Target, small ribosomal subunit protein bS6 from a Chloroflexota bacterium: MSAYELMYIVKPDLDDQAVQQEIEKVGQLIQTNGGQVKKVTPWGKRRLAYTVKDNREGHYVVAEFDLDQEKVQEVERVLKISDSVFRHLLVRQDEGKS

Starting design, a 94-residue minibinder: MREKILKIFEKAKDMPILEAMDYVMNEIPDLGDEFLAKAKSKEERRRLARFFERLNMTAFLEMVRAYRAGAKRVEVLDFIKIIDEVFLPYKEYQ

Computed backbone of the complex, before any changes:
């Protein structure tokens, strides 16, 4: 089991309650795959680097979790097809072992 | 391009970390718009968009890491190292 960080961006037109529900769904996805969520921090609505479908904003969230490396692809697969989470960056924390 | 990006981060060092995060997250997209407007082809535009997306997400995550570690300002981050890592697959923009 390795330590990961996931930054993900949720559609800007969701209200705070809907964003929280998406955060819970991502946490359940990790847990269903045998992972353990350590910390989740919503960072609020922020600008994107470029415009997507006339939107320049999204709700940024950063999650820290443990997960078996074999399950990472399944978590990424589900995120790639999500309607609500339209961008993500998954980083293994021990890759910065310097 | 590199010099303009560095100026954004240098100014961010003058701010409390949460304010710096807001500043950087607005300035990187504005700089990206400047370069995207000058793109000469659809392929160049796509590469520039991916570069600025990578820069924006990497810089944000590093500032989040510093904030979680208790930093009050971003001066503890090695922005030159961050910038150089993002430029590594994009040497044509240096």
């Amino acid at each position: 089991m390795s330590a990961y960080e996931l930054m993900y961006i949720v559609k800007p037109d969701l209200d705070d309650q809907a964003v929280q529900q998406e955060i819970e769904k991502v946490g359940q996805l990790i847990q269903t795959n045998g992972g353990q969520v350590k910390k989740v921090t919503p960072w609020g609505k922020r600008r994107l680097a470029y415009t997507v479908k006339d939107n320049r904003e999204g709700h940024y969230v950063v999650a820290e979790f443990d997960l078996d490396q074999e399950k990472v692809q399944e978590v990424e697969r589900v995120l790639k097809i999500s309607d609500s989470v339209f961008r993500h960056l998954l980083v293994r924390q021990d890759e910065g072992k310097s | 391009m590199r010099e303009k990006i560095l100026k954004i981060f240098e100014k961010a060092k003058d701010m409390p970390i949460l304010e710096a995060m807001d500043y950087v997250m607005n300035e990187i997209p504005d700089l990206g718009d400047e370069f995207l407007a000058k793109a000469k082809s659809k392929e160049e535009r796509r590469r520039l968009a991916r570069f600025f997306e990578r820069l924006n997400m990497t810089a944000f995550l590093e500032m989040v890491r510093a904030y979680r570690a208790g930093a009050k300002r971003v001066e503890v981050l090695d922005f030159i190292k961050i910038i150089d890592e993002v430029f590594l697959p994009y040497k044509e923009y240096q």

The site is a face of the target's β-sheet and an adjoining loop. Target Met7, Trp43, Tyr60, Val62 and Leu89 form a largely nonpolar surface, bordered by Glu5 and Glu64 and by Arg46, Arg47, Arg56 and Arg87. The loop contributes Leu48, Ala49 and Tyr50. Binder helix 2 runs from Trp43 toward this loop, while helix 3 lies across the sheet.

All structures and binding effects here, however plausible, are computed rather than measured. Each variant is compared with the baseline, the best design up to that point, initially the starting design.

Phe60→Tyr, in binder helix 3, scores below the baseline. The phenylalanine sits among target Met7, Trp43, Arg46 and Tyr60. Tyrosine keeps these neighbors except Arg46, and binder Arg68 gains a hydrogen bond to target Thr41. The added hydroxyl may be hard to accommodate in this mostly nonpolar hollow.

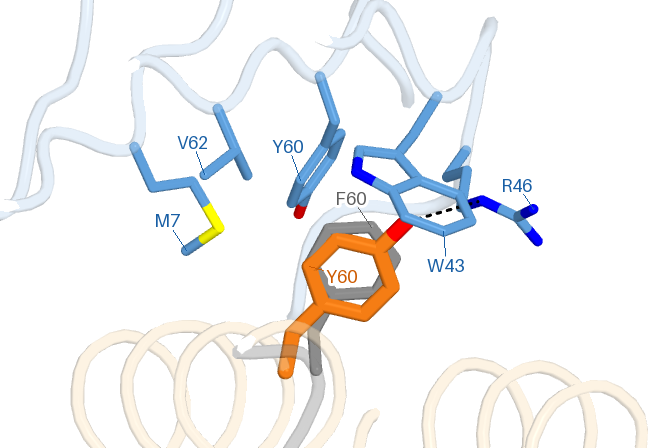
Phe60→Tyr, with the old side chain in gray, the new one in orange, and target Met7, Trp43, Arg46, Tyr60 and Val62 in blue. In every panel, a dashed line is a polar contact in that particular model; a bond that most other predictions lack is treated as absent in the text.

With Glu53→Phe, in helix 3, predicted binding is weaker. The ring still lies against target Tyr50 and Arg87 but cannot make the glutamate's salt bridge to Arg87. New contacts from binder Met57 to target Ile9 and binder Arg68 to target Thr41 do not compensate, which suggests that the charge matters.

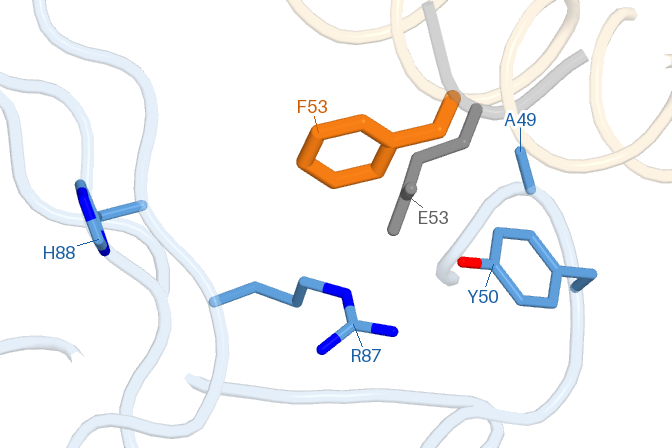
Glu53→Phe beside target Tyr50, Arg87 and His88.

Leu61→Lys, in helix 3, is computed to be strongly unfavorable. The leucine only grazes target Glu5, Val62 and Val91, yet with lysine the binder cannot be placed reliably. A likely reason is the cost of burying a charge beside the valines, even with a glutamate nearby.

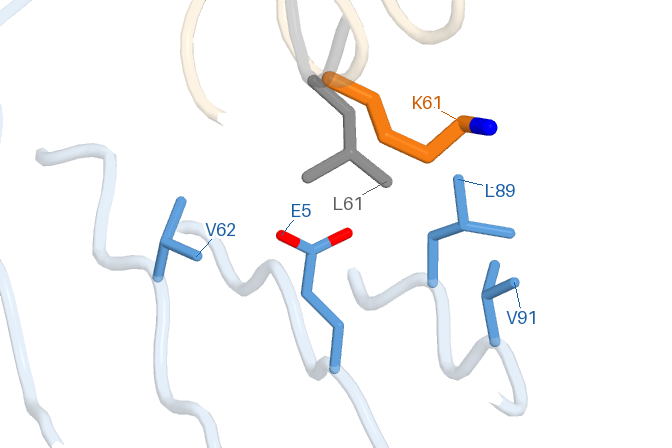
Leu61→Lys among target Glu5, Val62, Leu89 and Val91.

Arg65→Tyr, a turn further along, comes out behind in the prediction. The arginine forms a salt bridge with target Glu5. Tyrosine hydrogen-bonds to that glutamate and reaches target Gln93, while binder Glu53 adds a hydrogen bond to target Tyr50. These interactions appear to be worth less than the charge pair.

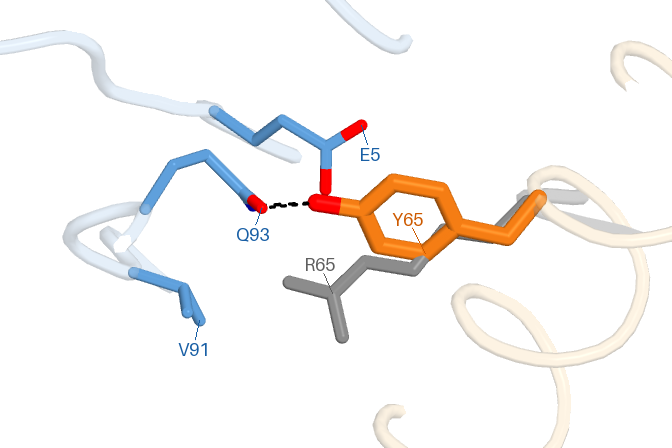
Arg65→Tyr near target Glu5, Val91 and Gln93.

With Phe60→Val, the modelled interaction gets weaker. Valine touches target Met7 but no longer reaches Trp43, Arg46 or Tyr60 as the ring does. Nonpolar character alone seems insufficient when the side chain is too short to span the hollow.

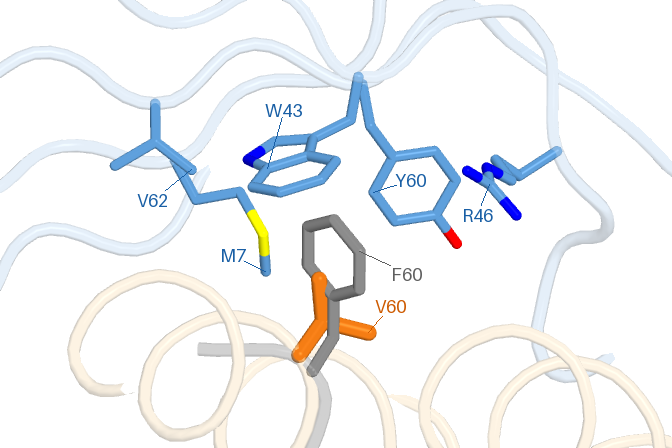
Phe60→Val facing target Met7, Trp43, Arg46 and Tyr60.

Pro29→Asn, in helix 2, scores below the baseline. Proline nestles against target Arg47, Leu48 and Ala49, and its backbone accepts a hydrogen bond from target Arg56. Asparagine instead hydrogen-bonds to the backbone of the Arg47–Ala49 stretch, and binder Asn26 loses its backbone hydrogen bond to Arg47. Binder Leu36 and Arg68 gain contacts with target Tyr50 and Thr41, respectively. The new bonds may not repay the cost of stripping water from the amide.

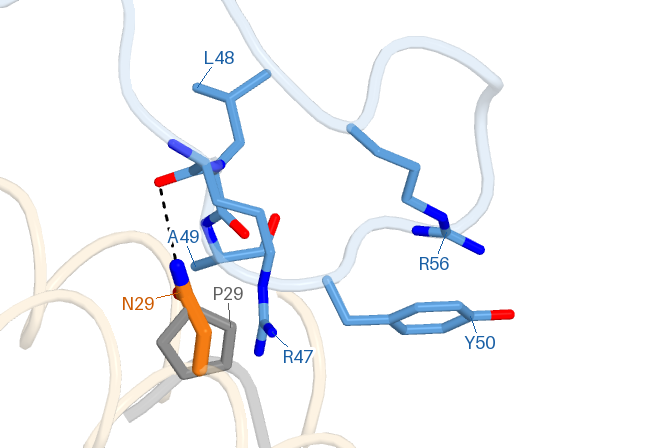
Pro29→Asn beside target Arg47, Leu48, Ala49, Tyr50 and Arg56.

Val64→Trp, in helix 3, is computed to be unfavorable. Valine rests on target Trp43 and Val62. Tryptophan keeps both and extends to target Thr41 and Glu64, but binder Arg68 stops packing against that glutamate. The large ring may crowd its neighbor, offsetting the extra surface it covers.

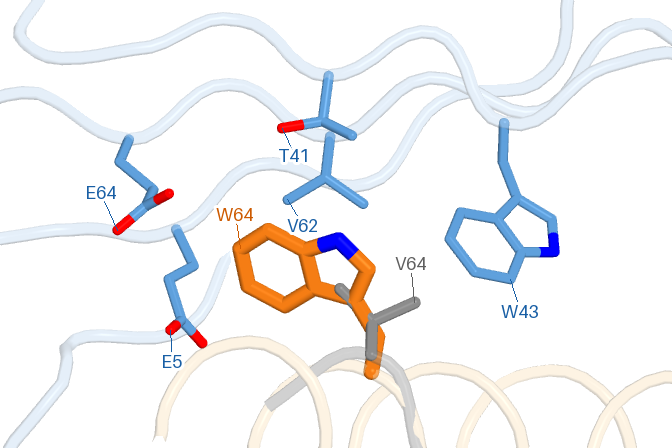
Val64→Trp with target Thr41, Trp43, Val62 and Glu64.

For Pro29→Gln, predicted binding is far weaker. Proline's fit against target Arg47, Leu48 and Ala49 gives way to a complex too uncertain to interpret. A long polar side chain may lack room so close to the target's backbone.

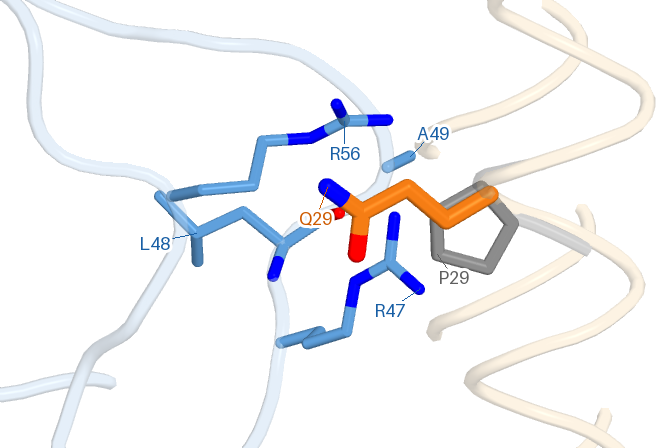
Pro29→Gln laid onto the baseline's pose, with target Arg47, Leu48, Ala49 and Arg56.

Glu53→Arg comes out far behind in the prediction. A positive charge replaces the salt-bridge partner of target Arg87, and no dependable binding arrangement emerges. Repulsion would explain why reversing the charge costs more than removing it with phenylalanine.

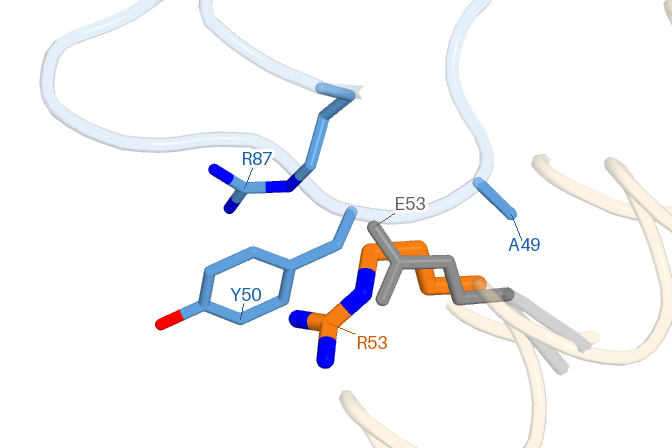
Glu53→Arg near target Ala49, Tyr50 and Arg87.

Pro29→Thr makes the modelled interaction weaker. Threonine retains proline's contacts with target Arg47, Leu48 and Ala49 and hydrogen-bonds to the Leu48 backbone, while binder Arg68 bonds to target Thr41. However, the binder's backbone hydrogen bonds from position 29 to target Arg56 and from Asn26 to target Arg47 disappear. As with asparagine, a polar group seems to suit this close approach poorly.

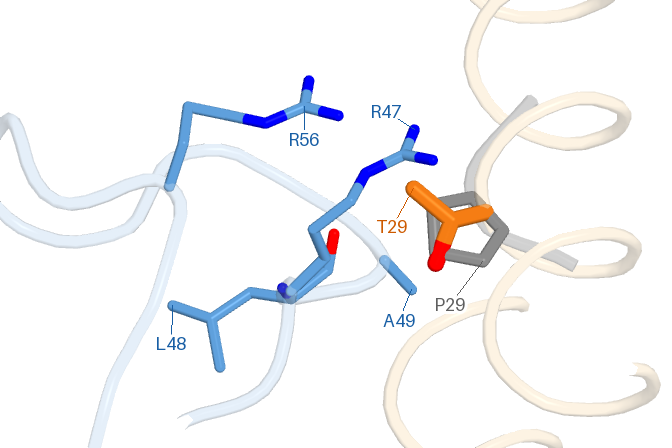
Pro29→Thr against target Arg47, Leu48, Ala49 and Arg56.

Asn56→His, in helix 3, scores above the baseline. Asparagine touches only target Ala49, whereas histidine also meets Leu48. Its flat ring probably covers more of the loop while remaining polar enough to sit beside exposed backbone. His56 is carried forward in the new baseline.

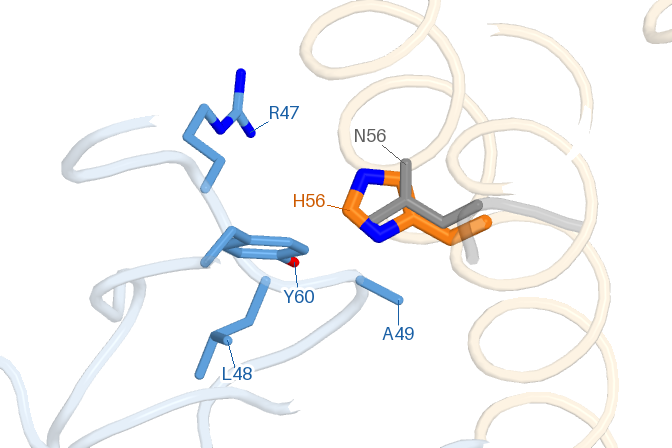
Asn56→His with target Arg47, Leu48, Ala49 and Tyr60.

Met21→Ile, in helix 2, leaves predicted binding about the same. Either side chain leans on target Trp43, so a nonpolar group of this size appears sufficient. Binder Arg65 loses its packing against target Glu5 without evident cost. Met21 stays.

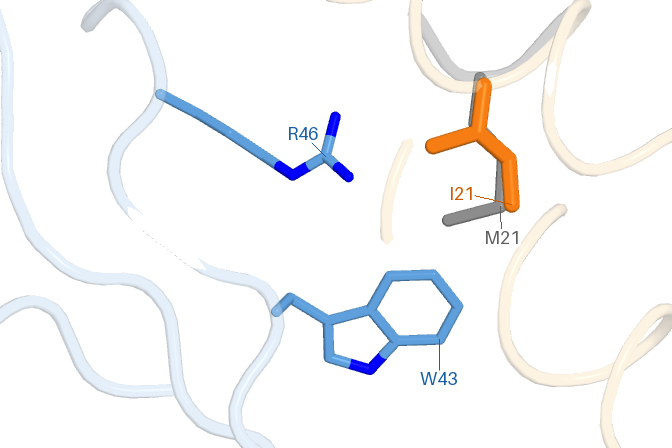
Met21→Ile beside target Trp43 and Arg46.

Pro29→Asp is computed to be highly unfavorable. Proline lies against target Arg47, Leu48 and Ala49, but the aspartate variant has no well-defined placement. Despite the nearby arginines, the carboxylate probably ends up pressed against backbone and nonpolar atoms, away from water.

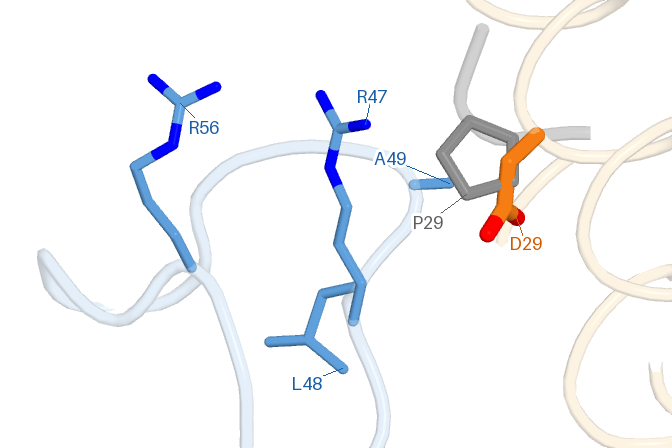
Pro29→Asp near target Arg47, Leu48, Ala49 and Arg56.

With Gly32→Thr, in helix 2, the modelled interaction gets stronger. Glycine makes no consistent contact with the target, while threonine reaches target Ala49. Binder Phe60 also regains the contact with target Arg46 seen in the starting design. The side chain plausibly fills a gap beside the loop, and replacing glycine may steady the helix. Thr32 joins His56 in the baseline.

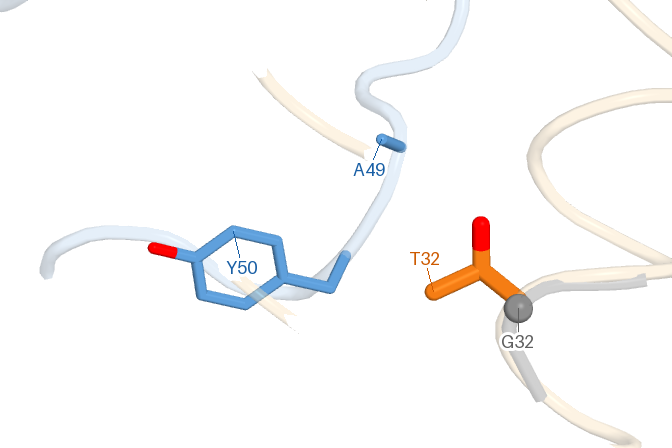
Gly32→Thr next to target Ala49 and Tyr50.

Met21→Ile, now on the baseline containing Thr32, scores about level. Contact with target Trp43 persists. Binder Phe60 trades target Arg46 for Val62, and binder Leu61 meets target Leu89. Since this shift is neutral, losing the Arg46 contact is unlikely to be the whole explanation for Phe60→Tyr. The replacement is not kept.

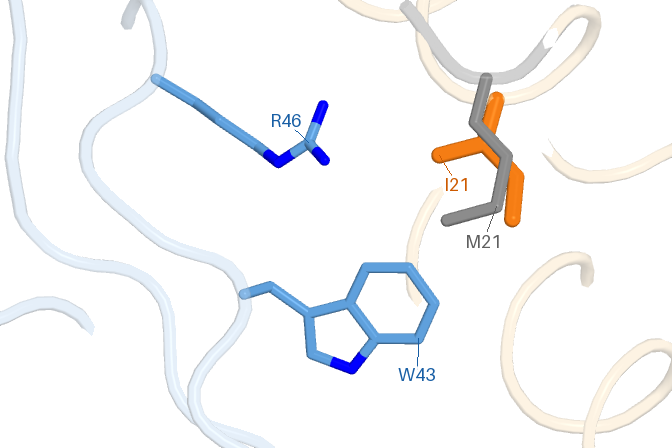
Met21→Ile with target Trp43 and Arg46.

Pro29→Glu scores far below the baseline. Glutamate only brushes target Arg47, Leu48 and Ala49, where proline fits closely. Binder Met25 loses target Tyr60, and target Arg47 loses both its hydrogen bond with binder Asn26 and its salt bridge with binder Asp30. The only gain is between binder Arg68 and target Lys39. The pattern suggests that the long, charged side chain pries helix 2 away.

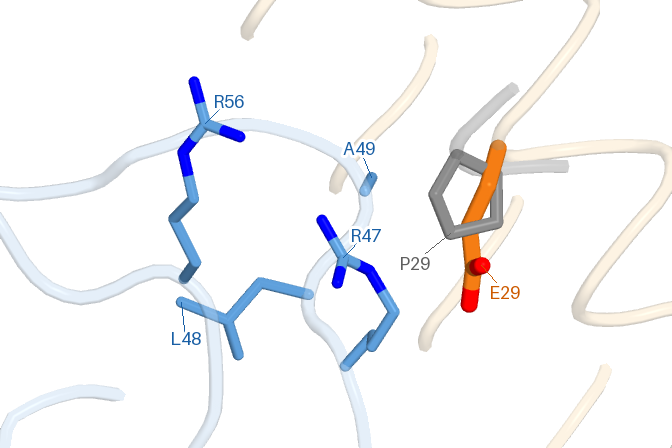
Pro29→Glu facing target Arg47, Leu48, Ala49 and Arg56.

Phe60→Met comes out about even in the prediction. Methionine gives up target Tyr60 but, unlike valine, still reaches Trp43 and Arg46 as well as Met7. Nonpolar reach appears to matter more here than an aromatic ring. The baseline keeps Phe60.

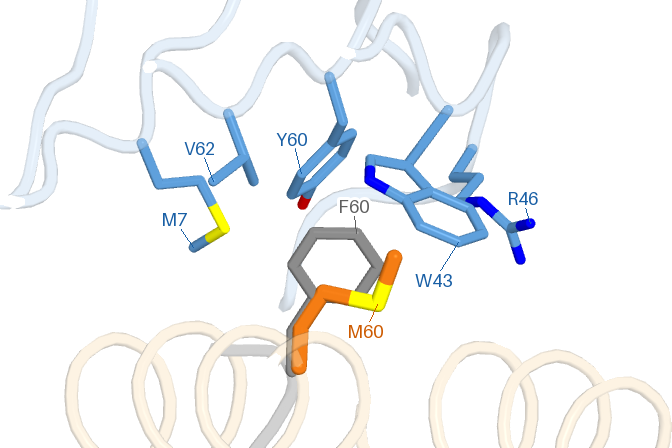
Phe60→Met among target Met7, Trp43, Arg46 and Tyr60.

Pro29→Ala is computed to be roughly neutral. Alanine keeps contact with target Arg47 and Ala49 but not Leu48. Binder Asp33 gains a salt bridge to Arg47, and binder Leu36 meets target Tyr50. The backbone hydrogen bond from binder Asn26 is lost here too, so its loss alone does not explain the asparagine and threonine results. Being small and nonpolar seems the better guide. Pro29 stays.

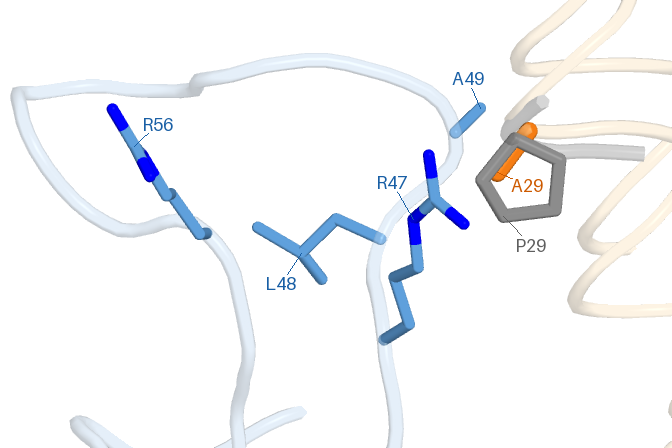
Pro29→Ala beside target Arg47, Leu48, Ala49 and Arg56.

With Ala49→Lys, in binder helix 3, predicted binding is essentially unchanged. Both residues touch target Tyr50, and no other contact changes. The lysine's charged tip can presumably point into solvent. The binder keeps its alanine.

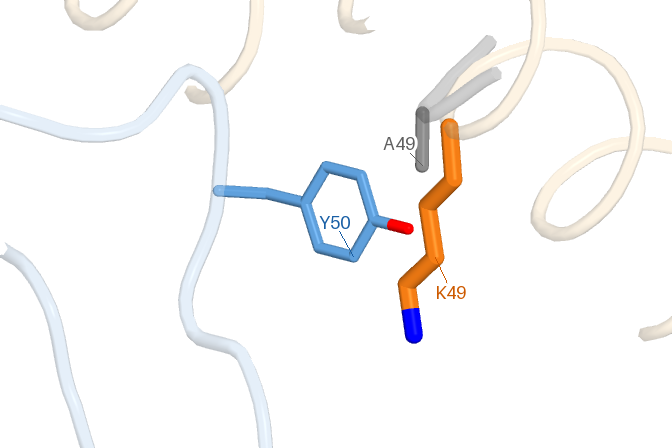
Binder Ala49→Lys next to target Tyr50.

The best design of the series is Gly32→Thr + Asn56→His, with predicted binding far stronger than that of the starting design: MREKILKIFEKAKDMPILEAMDYVMNEIPDLTDEFLAKAKSKEERRRLARFFERLHMTAFLEMVRAYRAGAKRVEVLDFIKIIDEVFLPYKEYQ

Its interface is modelled with confidence. Both replacements lie against target Ala49, and binder His56 also hydrogen-bonds to that residue's backbone. On the sheet, binder Leu61 rests on target Val62 and Val91. Binder Arg68 pairs with target Glu64 and hydrogen-bonds to Thr41 and the Val62 backbone, though it remains near the like charge of target Lys39.

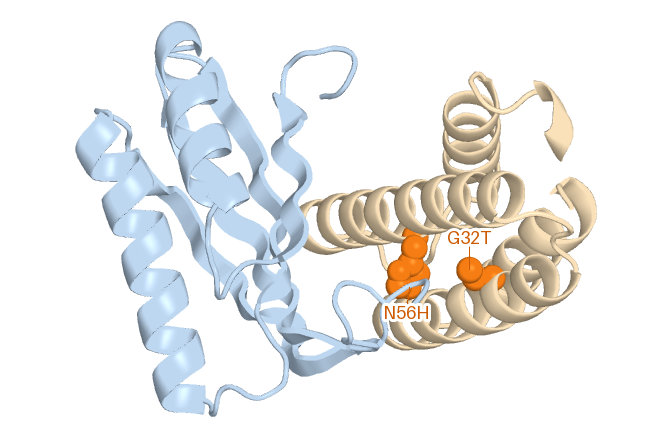
The whole final complex, with the target in pale blue, the binder in pale orange, and the changed side chains, Thr32 and His56, as orange spheres.

The predictions favor a binder that fits closely around the target's Leu48–Ala49 loop and covers the sheet with nonpolar side chains. At the loop, they favor histidine at binder position 56, threonine at 32, and a small nonpolar residue, proline or alanine, at 29. Over the sheet, binder position 60 needs the reach of phenylalanine or methionine, supported by leucine at 61 and a compact valine at 64. Around the edge, they favor complementary charges, particularly binder Glu53 against target Arg87 and binder Arg65 against target Glu5. Binder position 21 accepts methionine or isoleucine, and 49 accepts alanine or lysine.

The binder replacements most worth avoiding, by predicted cost, are an acid or glutamine at 29 and a positive charge at 53 or 61. Smaller but clear penalties come with asparagine or threonine at 29, valine or tyrosine at 60, tryptophan at 64, and aromatic rings in place of the salt bridges at 53 and 65. Several of these add contacts and still come out behind, so matching size and polarity to the local surface appears more useful than simply touching more of the target.